Client: The target is a bacteriophage Gp15 family protein from Dielma fastidiosa, with this sequence: MNILVDQFPSKVKIDGKDYGLNTDFRIGLKIMFAMQDDGLTMQEKMIVMLQLLYKEIPNDLEKAVEYAIAFLNCNEHGKEKAGISVTLFSWEKDAKYIYSAIRQSHGIDLDNEKIHWWKFMYMFLDLNPDCFFNRLVGVRDRKAKGKMDKADKEFYRQNKDIIDLPLKLSPEEKLKIEQFRKLLGKAGDESG

The starting minibinder is: MTIKEFAIMILEKNNIDKAKEAKKIDDKKEIIELLLYFLKGDNPRAYKKIKRILKDDGSLPAIE

Predicted starting complex, target first:
């Protein structure tokens, strides 16, 4: 399929009925924000995905979920097509670097553009190797493998809060942190 | 299963009266609203995040 010539899918057929999709890349990104949010349960992530993606949620929920995931993955199997491990970037935290990388690599300003999710994903998979986003991903990857050289360590030291991604917390650690925040709320600032 | 059957399954685990209410609802919009209202009571932070993600008004999100 060629993103310049072929029309990307805008509907799915389930049990003989066509269901329209909201295909703008911002819808796909909002779904990805929910998918990467460790504070949401799988059921909550699924509700967000279905509500955002479908113009009308299909009656067959199991097929609706299956086809939604397939659409969001550009009908590719597994993670091989993504090109970058989902542990090496955050759609939400890295958003400005991804925006800049798309503009640098493709000459497209995503602000006020209406772009099909698949077209956005193919642009994202083909970023200039020199762009800052790819530099972040590269340092994160080498850090995870214990293979940072001297330049990587200096870059990391200077950019630690950009490079570090949110820690993955266990359910017990999340509960302890919330209890601690509640105690601090009695003595000072708190946010809900 | 349908979105209604899913909602009933979730609610039966947590709130039998809301599950009985869901069984009487045929409209998919109402079923989804009942689920979202339940999430507010069970996990208000998750409900707030979901409502913010679903709302698109171009405003900057509140700092939390």
């Amino acid at each position: 399929m060629n993103i310049l010539v072929d029309q990307f899918p805008s509907k799915v057929k389930i049990d003989g009925k066509d269901y329209g999709l909201n295909t703008d890349f911002r819808i796909g990104l909002k779904i990805m924000f929910a998918m990467q949010d460790d504070g949401l349960t799988m059921q909550e992530k699924m509700i967000v995905m279905l509500q955002l993606l479908y113009k009308e949620i299909p009656n067959d929920l199991e097929k609706a979920v299956e086809y939604a995931i397939a659409f969001l993955n550009c009908n590719e199997h597994g993670k091989e097509k993504a090109g970058i491990s989902v542990t090496l970037f955050s759609w939400e935290k890295d958003a400005k670097y991804i925006y800049s990388a798309i503009r640098q690599s493709h000459g497209i300003d995503l602000d006020n553009e209406k772009i099909h999710w698949w077209k956005f994903m193919y642009m994202f998979l083909d970023l200039n190797p020199d762009c800052f986003f790819n530099r972040l991903v590269g340092v994160r990857d080498r850090k995870a493998k214990g293979k940072m050289d001297k330049a990587d360590k200096e870059f990391y030291r200077q950019n630690k809060d950009i490079i570090d991604l949110p820690l993955k917390l266990s359910p017990e650690e999340k509960l302890k942190i919330e209890q601690f925040r509640k105690l601090l709320g009695k003595a000072g600032d708190e946010s809900g | 299963m349908t979105i209604k059957e899913f909602a009933i399954m979730i609610l039966e685990k947590n709130n039998i009266d809301k599950a009985k209410e869901a069984k009487k609802i045929d409209d998919k919009k109402e079923i989804i609203e009942l689920l979202l209202y339940f999430l507010k009571g069970d996990n208000p932070r998750a409900y707030k995040k979901i409502k913010r993600i679903l709302k698109d008004d171009g405003s900057l999100p509140a700092i939390e």

Consultant: All structures and binding outcomes here are computational predictions, not laboratory measurements.

Client: What does Ile50Leu do to the binder?

Consultant: The variant is expected to bind about as well as the parent sequence, so Ile50 stays. From the binder's fourth helix, isoleucine rests against target Leu40, Glu44 and Val48, whereas leucine only grazes Leu40 and Val48. The binder also shifts, and its Lys40 gains a salt bridge to target Glu44 and a hydrogen bond to the target's Gly39 backbone, which may offset the looser packing.

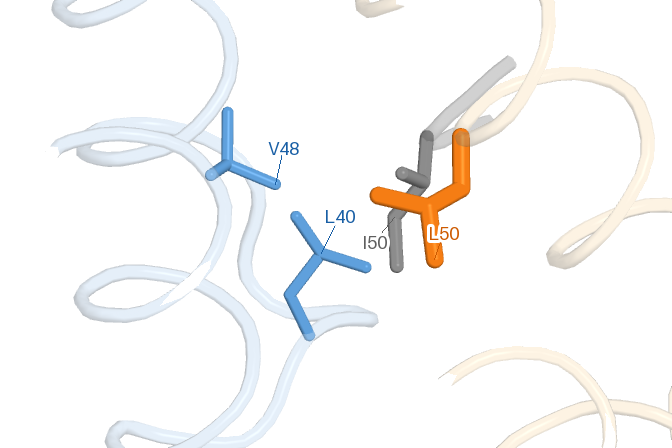
Ile50Leu is shown with the old side chain in gray, the new one in orange, and target Leu40 and Val48 in blue. In every panel, a dashed line is a polar contact in that particular model; the description keeps to bonds found in a majority of the models.

Client: How about Thr2Leu?

Consultant: This is expected to be a weaker binder, and the change is dropped. Thr2, in the binder's opening loop, lies against target Asn59. With leucine, the binder has no reliable placement. A small polar side chain may suit that polar neighbour better than a larger, greasy one.

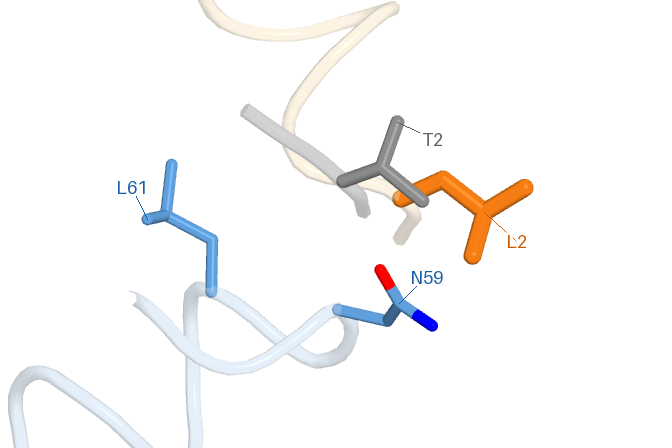
Thr2Leu is overlaid on the parent's pose, beside target Asn59 and Leu61.

Client: What happens with Leu60Ile?

Consultant: It is expected to be a stronger binder and becomes the parent sequence. Leu60, in the binder's tail, has no consistent partner, while isoleucine settles against target Asp24, Arg26 and Ile27. The two side chains are the same size, so branching nearer the backbone may be what helps the tail fit there.

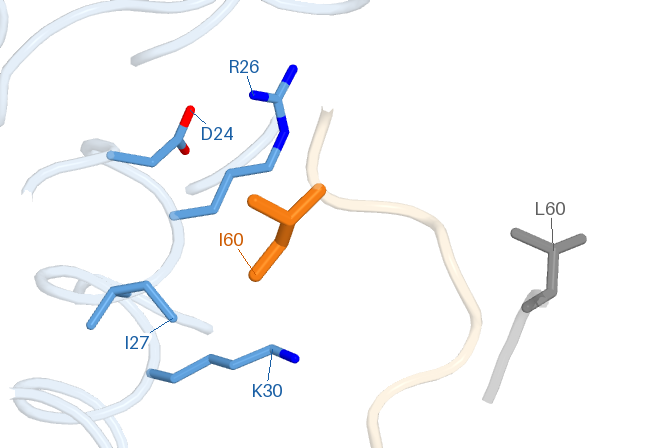
Leu60Ile is shown with target Asp24, Arg26, Ile27 and Lys30.

Client: And next door, Pro61Glu?

Consultant: A weaker binder is expected, so proline stays. In the parent sequence, this tail residue leans on target Arg26 and Lys114. Glutamate might seem a natural partner for those positive charges, but the variant's position on the target is uncertain. Possibly the ring's shape and stiffness matter more than charge pairing.

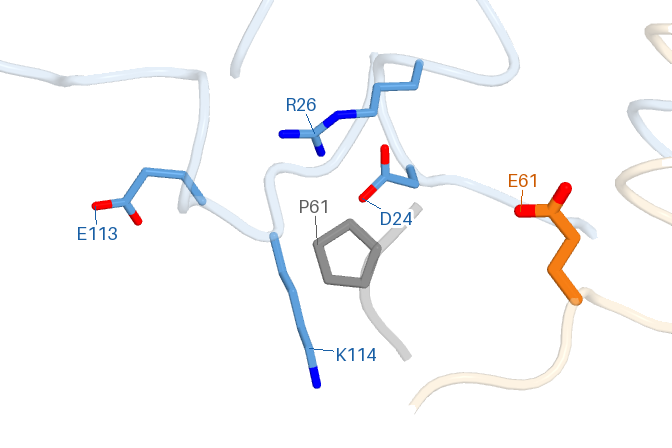
Pro61Glu is overlaid on the parent's pose, near target Asp24, Arg26, Glu113 and Lys114.

Client: What about Leu39Asp?

Consultant: That variant is expected to be a much weaker binder and is set aside. Leu39, in the binder's third helix, sits against target Glu44, and with aspartate no dependable arrangement emerges. Aspartate would put a negative charge beside another, offer less packing surface and support the helix less well. Any of these could contribute.

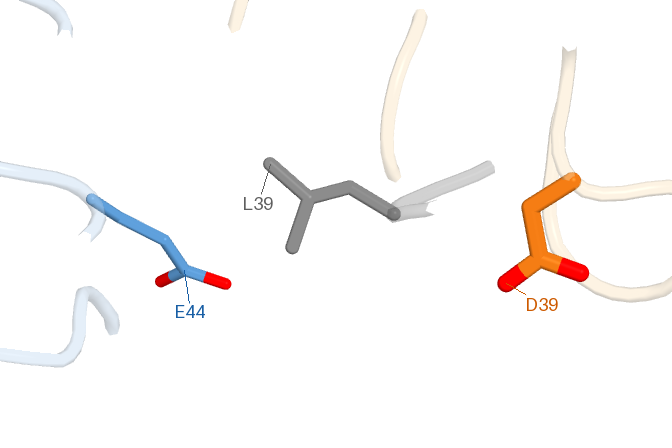
Leu39Asp is overlaid on the parent's pose, next to target Glu44.

Client: How does Phe6Trp fare?

Consultant: It is expected to be a stronger binder, so the parent sequence now carries Phe6Trp + Leu60Ile. In the binder's first helix, phenylalanine touches target Gln43, Leu61, Phe180 and Leu184. Tryptophan keeps Gln43 and Leu61 but trades the others for Met46 and Ile47, and its broader ring plausibly covers that hydrophobic patch better. Elsewhere, binder Lys49 gains a salt bridge to target Glu92, binder Lys28 loses one to target Glu56, and binder Met1 leaves target Ala187.

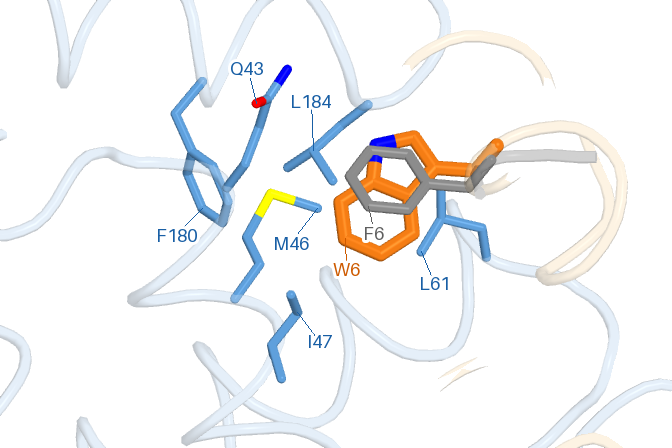
Phe6Trp is shown among target Gln43, Met46, Ile47, Leu61, Phe180 and Leu184.

Client: What is the effect of Glu64Lys?

Consultant: The expectation is a weaker binder, and Glu64 is kept. At the tip of the binder's tail, glutamate lies against target Lys114 and forms a salt bridge with it. Lysine finds no lasting partner, as would follow if the like charges repel. Binder Ile60 also loses target Asp24, although binder Lys49 gains packing against target Asp37.

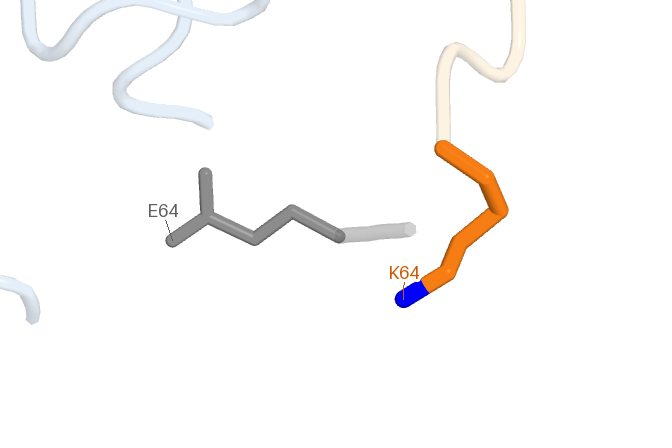
Glu64Lys is shown with no target residue near enough to draw.

Client: And Leu35Arg?

Consultant: This one is expected to be a far weaker binder, so leucine remains. Leu35, in the binder's third helix, meets target Ile47 in a hydrophobic contact. The arginine variant cannot be placed with confidence, probably because a long, charged side chain is costly to bury against that nonpolar surface.

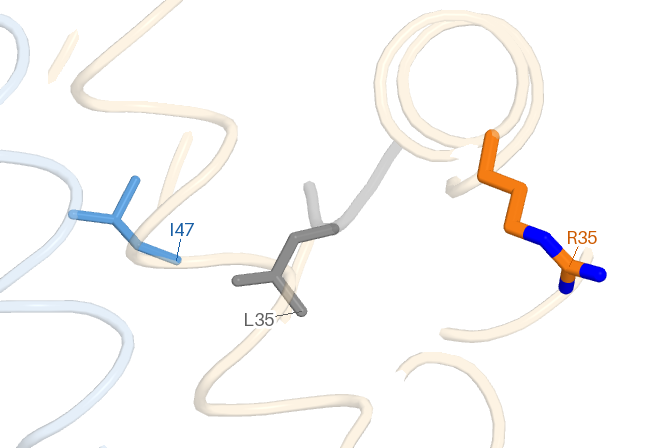
Leu35Arg is overlaid on the parent's pose, beside target Ile47.

Client: What does Lys28Pro give?

Consultant: It is expected to be a much stronger binder, and the change joins Phe6Trp + Leu60Ile in the parent sequence. Lys28, in the binder's third helix, hydrogen-bonds to the backbone of target Ile57. Proline instead nestles against target Ile57 and Asn59. It often disrupts helices, but here its compact ring may steady the local backbone while fitting the target's loop.

Other contacts adjust too. Binder Ile32 gains target Ile47, and binder Lys49 packs against target Asp37 and Leu40 while giving up its Glu92 salt bridge. Binder Leu54 and Ile60 lose target Val48 and Asp24, respectively.

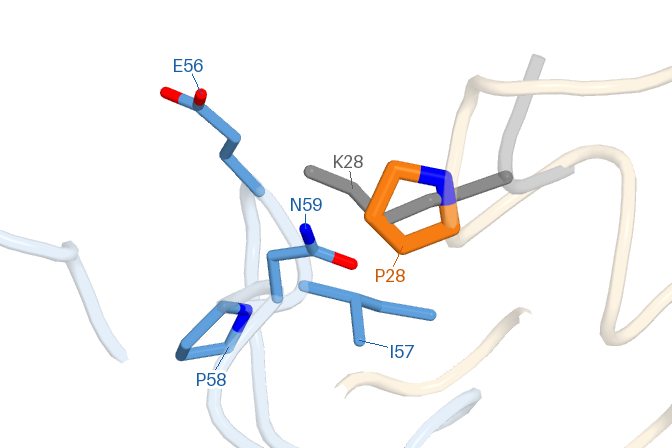
Lys28Pro is shown beside target Glu56, Ile57, Pro58 and Asn59.

Client: What about Pro28His at the same position?

Consultant: A much weaker binder is expected, so proline stays. Histidine still touches target Ile57 and Asn59, and adds hydrogen bonds to Asn59 and the Ile57 backbone. Binder Lys29 also gains hydrogen bonds to the backbone of target Gln51 and Tyr54. The local contacts therefore don't explain the decline. Losing proline's rigidity may matter, as may the lost packing of binder Ile32 against target Ile47 and binder Lys49 against target Asp37.

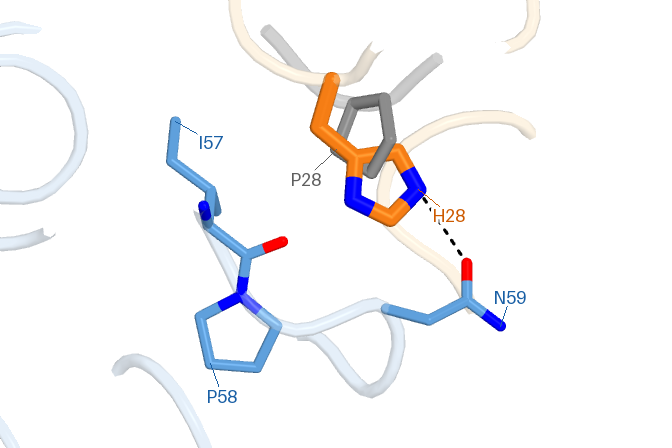
Pro28His is shown beside target Ile57, Pro58 and Asn59.

Client: How does Ile53Ala compare?

Consultant: It is expected to be a far weaker binder and is not kept. From the binder's fourth helix, Ile53 covers target Lys30, Phe33 and Ala34. Alanine merely brushes target Lys30, Val48 and Leu52, probably leaving that surface underfilled. Binder Ile32 and Ile50 also lose target Ile47 and Leu40, respectively, although binder Ile60 picks up target Asp24 and Ile27.

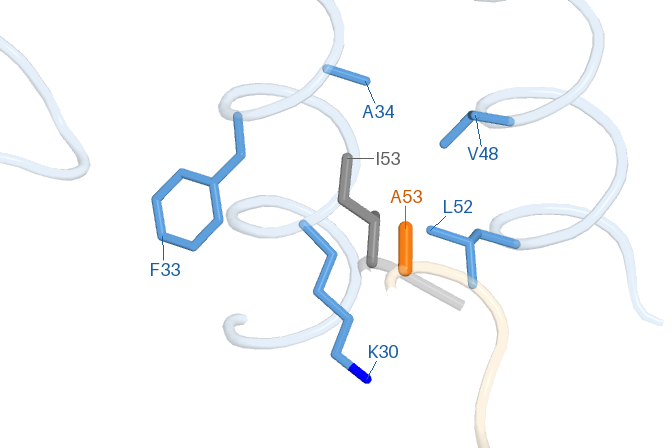
Ile53Ala is shown with target Lys30, Phe33, Ala34, Val48 and Leu52.

Client: And Glu64Ala?

Consultant: Predicted binding is essentially unchanged, and the parent sequence stands. In the current parent, the binder's Glu64 no longer holds a steady target contact, and alanine makes none either. Unlike the earlier lysine change, this one has no persistent salt bridge to break and adds no positive charge, which may explain the difference.

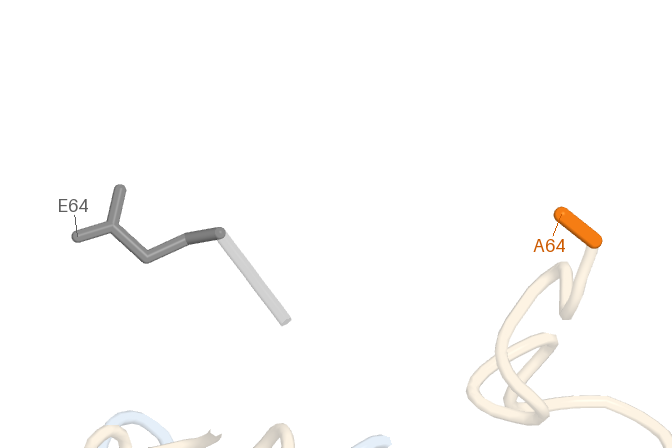
Glu64Ala is shown with no target residue within drawing distance.

Client: What comes of Ile63Leu?

Consultant: It is expected to be about as strong a binder as the parent sequence, which keeps Ile63. That tail residue has no regular partner, whereas leucine reaches target Asp24. Binder Ile60 also meets Asp24, binder Pro61 meets target Lys114, and binder Arg52 forms a salt bridge with target Glu92. These additions bring no clear predicted benefit, perhaps because pinning down a flexible tail has its own cost.

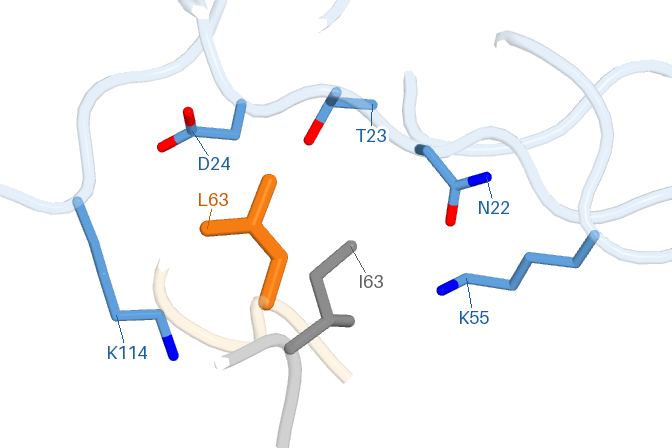
Ile63Leu is shown near target Asn22, Thr23, Asp24, Lys55 and Lys114.

Client: How about Ile32Tyr?

Consultant: The variant is expected to be a much weaker binder and is discarded. Ile32, in the binder's third helix, fits against target Ile47 and Gln51. Tyrosine keeps both and extends to target Leu50 and Ile57, while binder Ile60 gains target Asp24 and Ile27. However, binder Ile53 loses target Phe33. The bulky ring may disturb how the helices sit, though the contacts alone don't account for so large a drop.

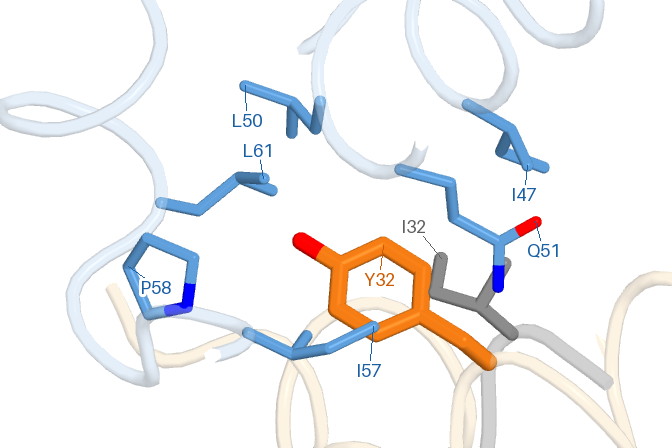
Ile32Tyr is shown among target Ile47, Leu50, Gln51, Ile57, Pro58 and Leu61.

Client: What happens with Pro28Gly?

Consultant: It is expected to be a far weaker binder, so Pro28 is retained. Proline's packing against target Ile57 and Asn59 gives way to a hydrogen bond from the glycine backbone to Asn59, and the binder shifts. Binder Met1 loses its backbone hydrogen bond and packing with target Leu61, which binder Ile31 now touches, and binder Thr2 moves from target Asn59 to Glu62. Glycine is very flexible, so this fits the idea that proline supplies a rigid shape that lysine and histidine also lack.

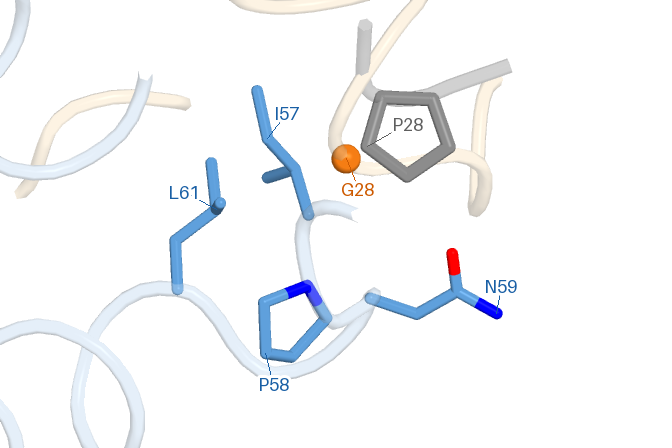
Pro28Gly is shown with target Ile57, Pro58, Asn59 and Leu61.

Client: And Ile32Glu?

Consultant: A much weaker binder is expected, and isoleucine stays. Where the binder's Ile32 rests against target Ile47 and Gln51, glutamate yields no trustworthy placement. Burying a charge there is probably unfavorable. Together with the tyrosine variant, this suggests the site prefers a medium-sized, nonpolar side chain.

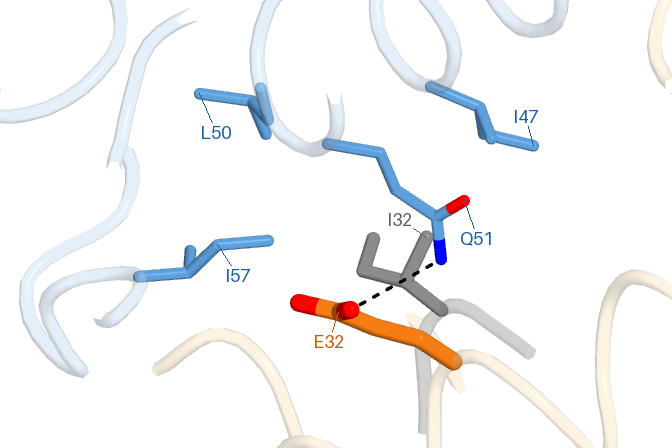
Ile32Glu is overlaid on the parent's pose, near target Ile47, Leu50, Gln51 and Ile57.

Client: Which design comes out best overall?

Consultant: Phe6Trp + Lys28Pro + Leu60Ile, which is expected to be a much stronger binder than the starting design. Its sequence is: MTIKEWAIMILEKNNIDKAKEAKKIDDPKEIIELLLYFLKGDNPRAYKKIKRILKDDGSIPAIE

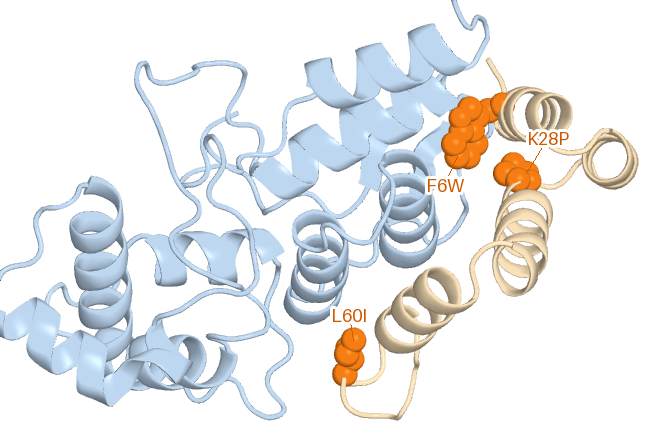
The final complex is shown with the target in pale blue, the binder in pale orange, and the side chains from Phe6Trp + Lys28Pro + Leu60Ile as orange spheres.

Client: So what does this target want from a binder?

Consultant: The predictions favor well-fitted hydrophobic side chains around target Ile47. In the confidently modelled final interface, binder Trp6, Ile32, Leu35 and Leu36 all touch it, with a broad aromatic ring preferred at position 6 and aliphatic side chains at 32 and 35. They also favor binder Leu39 against target Glu44, and the bulk of binder Ile53 over target Lys30, Phe33 and Ala34.

At the target's Ile57 and Asn59 loop, proline is the best residue tried at binder position 28, and threonine is preferred to leucine at position 2. Backbone hydrogen bonds from binder Met1 and Ile3 to target Leu61 and Asn59, and a salt bridge from binder Lys49 to target Asp37, add polar contacts, though no variant tests them directly. In the binder's tail, Ile60 and Pro61 are favored, even though neither keeps a steady contact in the final model.

The predictions argue against the charged residues tried at binder positions 32, 35, 39 and 61, lysine at 64, tyrosine at 32 and shrinking Ile53. Extra contacts alone do not reliably improve predicted binding, and the shape and chemistry of the fit appear to matter more.